The target is the sulfur reduction protein DsrE from the Asgard group, possibly a single domain of it.

Target sequence: MEMERVLIIFRKGPYGHINSLEGIRIAQGLLVLDVEADAVFIDDGVFNLVKDQNPTGIGHHSVMGALEAMHRYDIPIFACKQSMQKRGLTIEDIDPALEVKVISLEELSDLLLQAEATIAL

Starting nanobody, numbered sequentially along the chain: QVQLVESGGGLVQAGGSLRLSCAASGFTSSILIMAWYRQAPGKEREWVAAIIPRSDYIKYADSVKGRFTISRDNAKNTVYLQMNSLKPEDTAVYYCYVLGSGDYWGQGTQVTVSA

Modelled complex:
């Protein structure tokens, strides 16, 4: 049985926003509805994926825990290569536990075209 | 305190229609998903229709496509289920579900479809 796929687009960084937590909750909710989700981080959204240097702190740590949970539910996590490059980020800056796939603009276009719907945050 | 209040259930003959409503109140954060589930006697609860308020995404279970329509009133945090061409197989308790800061369920409303 082929399930529908929805692409969730994370555009905003982790600080001062709850958008990332809301997006993760939507992704988990879609699975209950027999809809698979892909998560892609673009623009400032790529900052959500950066390693948390203060593992006992609040703030950004709560988003990282939610991201790790999303990975455990087998929701693929993608990051836009161009967005990372413009912000001086490389794969070494990204939390390896998330198993993020860094993708080109062409690959991002393919995700958009294949998705049954998109939810931009 | 979060409350979900369902209404619109009842007894109807096969081929008839009913409109369910679920008024959501007491939410201090965004409502992320609104959905209808149903549970027939002796069966597992199953989802029927869902809508994501932030987007145009709506999904229906295959068993109700073309007969049921989910909608919402943005101003009132109310979700509706228009049920047309009802069948005896649609007989169940219908529950409103909302995903927000947590998972919230209504008390359910009985829908009975007689042959």

Every structure and outcome here is computed by a model, and no binding has been measured.

What happens if the starting nanobody takes on S30G+I33V+Y57P?

Prediction: It is predicted to bind far more weakly, and the start remains the current lead. The binder's Y57, in CDR2, hydrogen-bonds to target E4 and rests against V6, L30, V35 and A117. In CDR1, S30 hydrogen-bonds to target E22 and I33 covers target G29. Proline cannot replace tyrosine's ring or hydroxyl, a plausible cost, but the variant has no reliable pose and any of the changes could contribute.

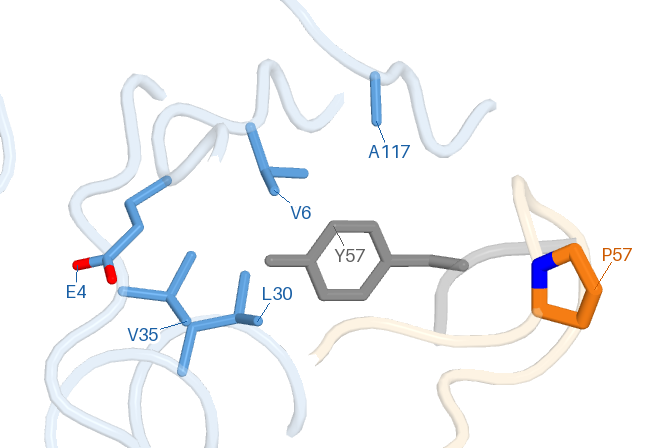
Y57P beside target E4, V6, L30, V35 and A117, with the old side chain gray, the new one orange and target residues blue. In every panel, a dashed line is a polar contact in that particular model; the discussion ignores those that don't recur across predictions.

How does G100D, in CDR3, fare alone?

Prediction: Predicted affinity falls steeply. G100 only grazes target R25, and although an acid might seem to suit arginine, the model can no longer place the binder confidently. The contacts do not explain why.

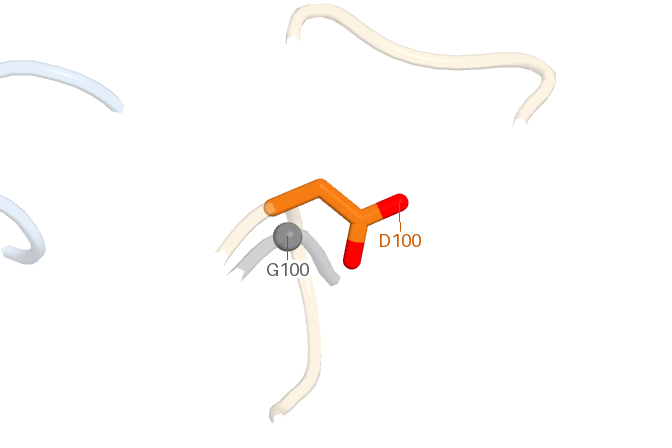
G100D, with no target residue near enough to draw.

What does S30K+I33L do in CDR1?

Prediction: Predicted binding is reduced. K30 loses serine's hydrogen bond and only brushes target N19 and E22, while L33 makes slight contact with target G29 and L33. The binder's framework W47 also loses its hydrogen bond to target D34, suggesting a disturbance beyond the loop.

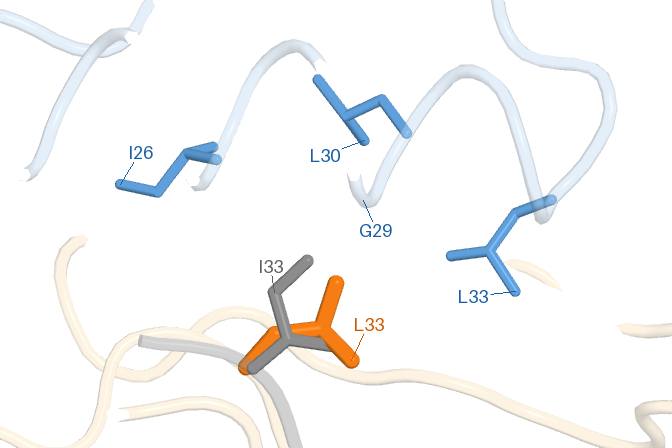
I33L near target I26, G29, L30 and L33.

Suppose CDR2 receives Y57T+K59R?

Prediction: Predicted affinity is much lower. K59 forms a salt bridge with target E4 and lies against V35. Arginine keeps that charge, whereas threonine is probably too short to cover the nonpolar patch beneath Y57. No dependable pose emerges to tell the effects apart.

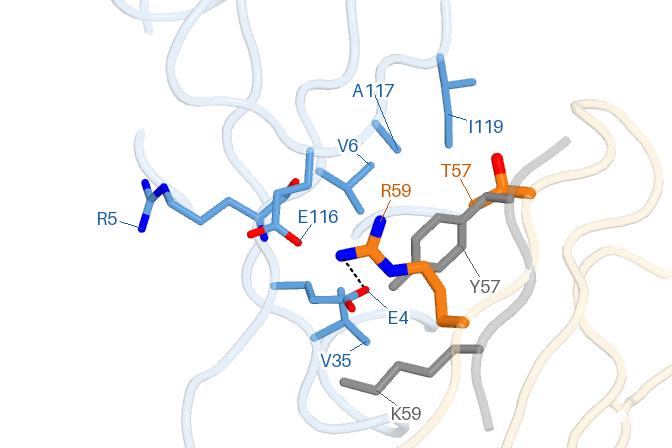
K59R and Y57T near target E4, V6, V35, A117 and I119.

What about K59W+S101E?

Prediction: The pair is predicted to weaken binding. Tryptophan cannot keep lysine's salt bridge to target E4, and glutamate replaces a serine that skims target R25. Where either new side chain settles is uncertain.

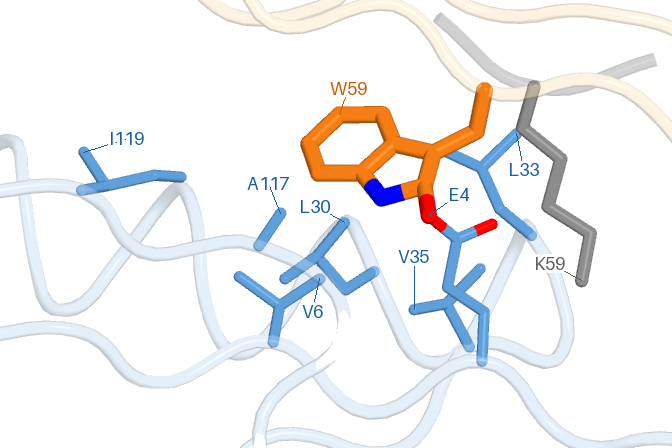
K59W near target E4, L30, L33 and V35.

What follows from R54S, in CDR2?

Prediction: The nanobody is predicted to bind more weakly. R54 makes a salt bridge with target E22 and leans on L121, while serine merely grazes target I26. The small polar side chain apparently offers little in exchange.

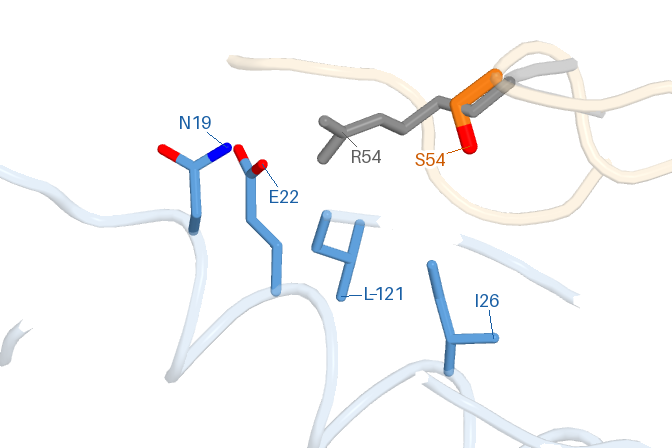
R54S with target N19, E22, I26 and L121.

Which way does S30Y+G100Y+S101T move things?

Prediction: Predicted binding is greatly reduced, so the start is still the current lead. Rings replace S30, the partner of target E22, and G100, which like S101 sits at the edge of target R25. Crowding is possible, but there is no trustworthy pose to show it.

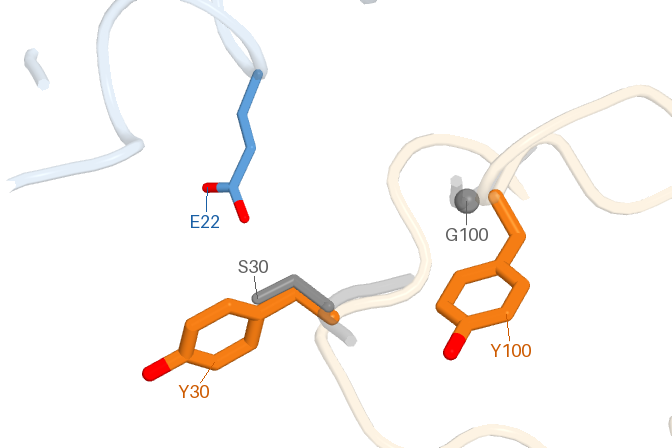
G100Y and S30Y with target E22.

And if the step is R54I+S101A?

Prediction: Predicted affinity rises, and this becomes the current lead. I54 gives up the salt bridge to target E22 for light contact with I26, I119, A120 and L121, while A101 gains a backbone hydrogen bond to target R25. That bridge is therefore dispensable here. Isoleucine may suit its nonpolar neighbours, though either change could supply the gain.

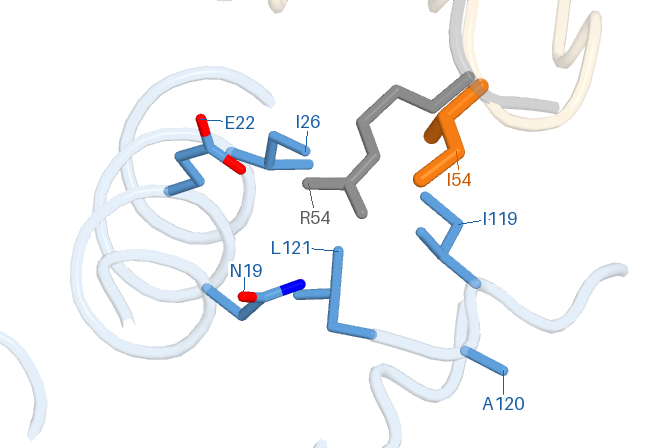
R54I among target E22, I26, I119, A120 and L121.

How does this lead respond to S30N+A50I+Y57E?

Prediction: It is predicted to bind much more weakly, and the changes are dropped. S30 bonds to target E22, A50 fits against target L33, and Y57 covers the patch around target V6 and L30. The variant's placement is unresolved, but burying a charge on that greasy patch would probably be costly.

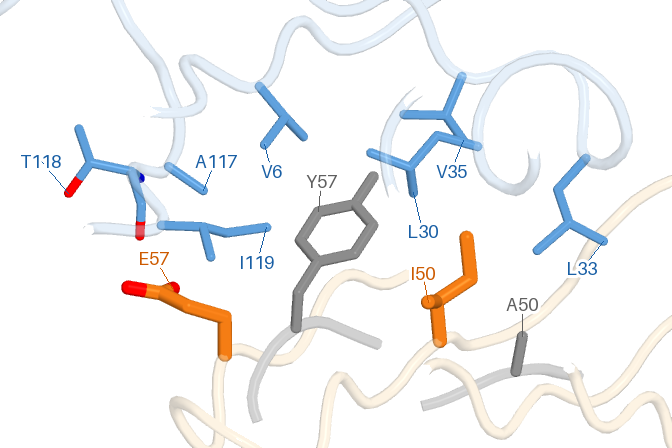
Y57E and A50I near target V6, L30, L33, V35 and A117.

What does the single change K59H bring?

Prediction: Predicted binding is improved, and H59 joins the current lead. By this stage K59 rests only on target V35. Histidine lies against target E4, L33 and V35, and hydrogen-bonds to E4 and the L33 backbone. A compact polar ring seems well matched to this partly polar, partly hydrophobic site.

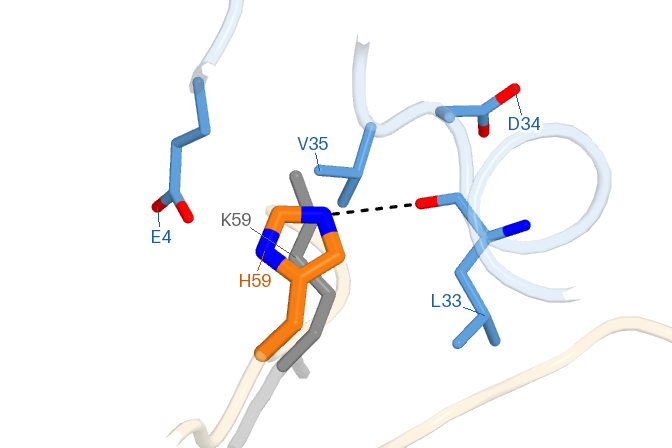
K59H with target E4, L33, D34 and V35.

Where does I54M+H59R take the design?

Prediction: Predicted affinity is lower, so the current lead stands. M54 settles onto target L121. R59 forms a salt bridge with target E4 and hydrogen-bonds to the backbone of L33 and D34, but loses histidine's packing against L33. The binder's I52 also loses its packing on target I26. Those nonpolar losses may outweigh the new bonds.

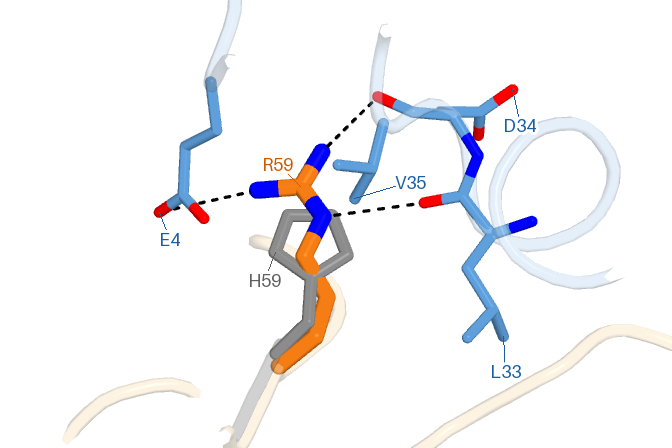
H59R with target E4, L33, D34 and V35.

What if CDR3 takes L99M+G100S+G102S?

Prediction: The trio is predicted to strengthen binding and is carried forward. M99 keeps leucine's contact with target R25 and also reaches I26, perhaps through its longer, flexible chain. S100 retains the backbone hydrogen bond that G100 by now makes to R25, S102 newly brushes that arginine, and the binder's unchanged D103 gains a salt bridge to it. The loop seems to engage R25 more fully, though no single change can be credited.

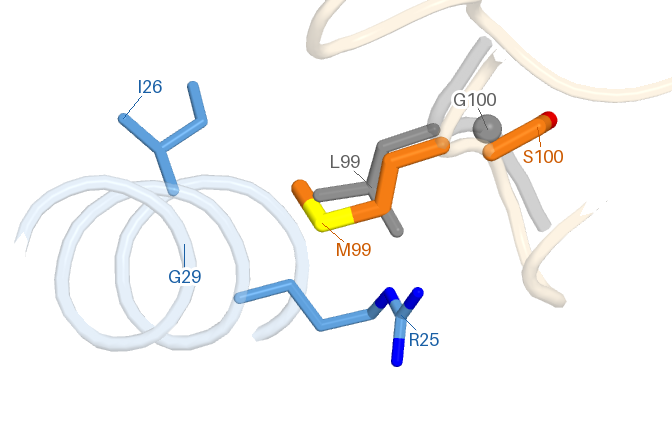
L99M and G100S beside target R25, I26 and G29.

What is the effect of I33R+S55Y+M99R?

Prediction: Predicted affinity falls sharply. In the current lead, I33 lies on target G29 and L33, S55 on target I119, and M99 on target R25 and I26. Added bulk, or positive charge beside R25, could be responsible, but the model finds no convincing arrangement.

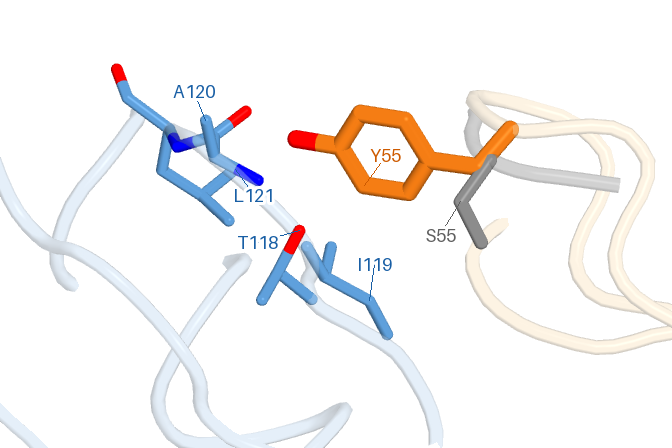
S55Y laid onto the earlier design's pose, near target T118, I119, A120 and L121.

How about A50V+I54Y, both in CDR2?

Prediction: This step is predicted to weaken binding greatly. V50 still meets target L33, and Y54 trades isoleucine's light contacts for a hydrogen bond to target E22 and packing on I26. Elsewhere, however, Y57 loses its packing on target L30, and H59 loses both its packing and its hydrogen bond at target L33. The larger side chains may shift CDR2 out of position.

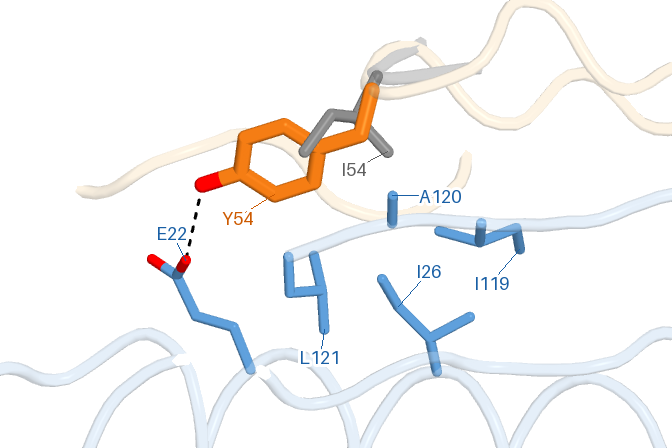
I54Y among target E22, I26, I119, A120 and L121.

What comes of Y57D+S100I+D103K?

Prediction: Predicted affinity is far lower, with no credible pose. Aspartate removes the Y57 ring and puts an acid near target E4. S100 and D103 both hold target R25, and D103K reverses the charge behind that salt bridge. Repulsion is plausible at both sites.

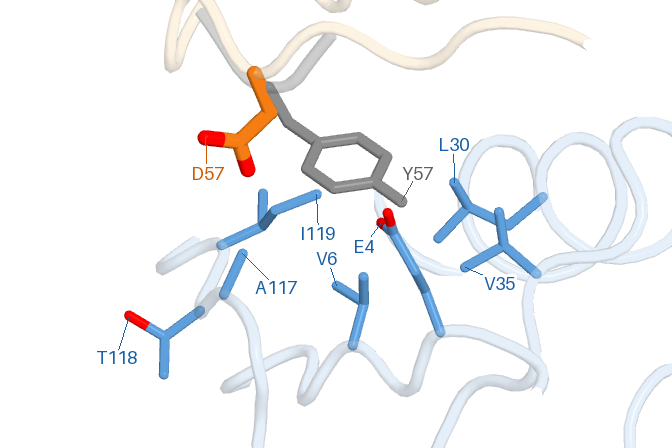
Y57D laid onto the earlier design's pose, near target E4, V6, L30, V35 and A117.

What happens with I52L+H59K?

Prediction: The variant is predicted to bind far more weakly. I52 nestles against target I26, L30 and I119, which leucine hardly reaches. K59 keeps only target V35, losing E4 and L33, in line with the earlier comparison of lysine and histidine. Packing of W47 on target D34 and of S55 on target I119 also disappears, suggesting a generally looser fit.

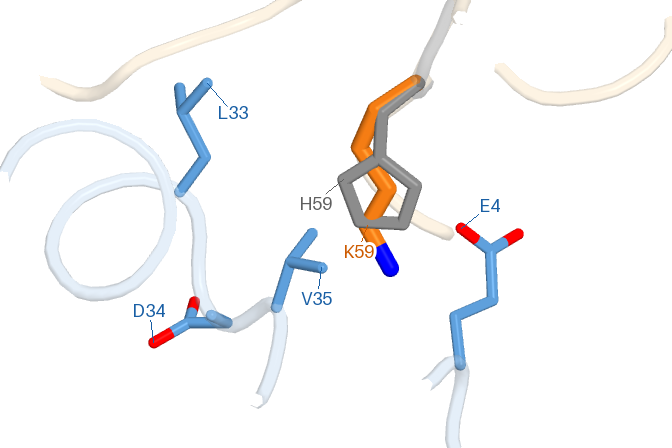
H59K with target E4, L33, D34 and V35.

How does I54E+H59M+M99W compare with the current lead?

Prediction: Predicted binding is much reduced, and the lead is kept. Glutamate brings charge toward target I26 and I119, methionine cannot make histidine's hydrogen bond to the target L33 backbone, and tryptophan adds bulk near target R25. Without a reliable pose, these remain possible causes.

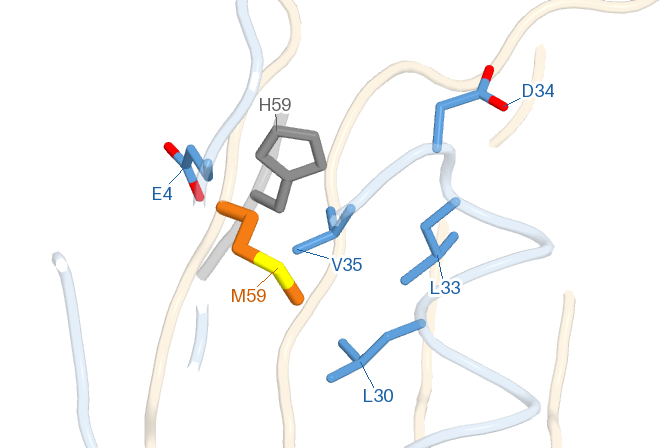
H59M near target E4, L30, L33, D34 and V35.

The best design overall carries R54I+K59H+L99M+G100S+S101A+G102S. It is predicted to bind far more tightly than the start, with moderate confidence in the modelled interface.

Final sequence: QVQLVESGGGLVQAGGSLRLSCAASGFTSSILIMAWYRQAPGKEREWVAAIIPISDYIHYADSVKGRFTISRDNAKNTVYLQMNSLKPEDTAVYYCYVMSASDYWGQGTQVTVSA

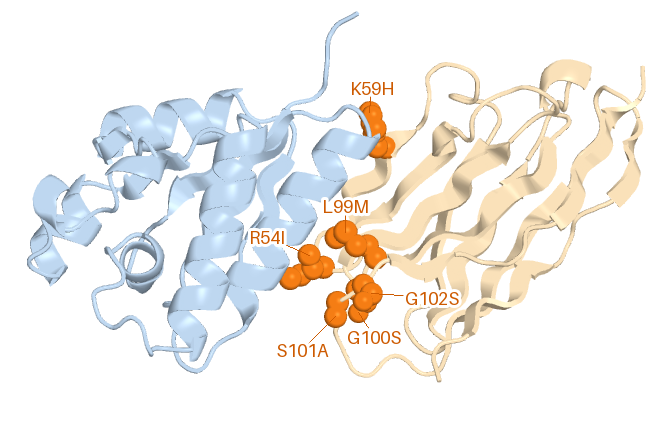
The final complex, with the target pale blue, the binder pale orange and side chains that differ from the start as orange spheres.

So what does this target want? The predictions favor close hydrophobic packing along its helix from I26 to L33 and on the neighbouring strands. On the binder, that means L32, I33, W47, a small A50 and a branched I52, with Y57 covering the nonpolar patch while bonding to target E4. Histidine is favored at binder position 59, where it both packs and hydrogen-bonds at target L33. Among polar contacts, the predictions favor a small S30 for target E22, and a CDR3 that holds target R25 through flexible M99, a backbone bond at S100 and acidic D103.

They disfavor serine at binder position 54 and aspartate at 100. Judging only from combined changes, they also disfavor replacing Y57, enlarging positions 30, 50 or 100, and placing positive charge near target R25. A new hydrogen bond or salt bridge appears to be a poor trade when existing packing is lost.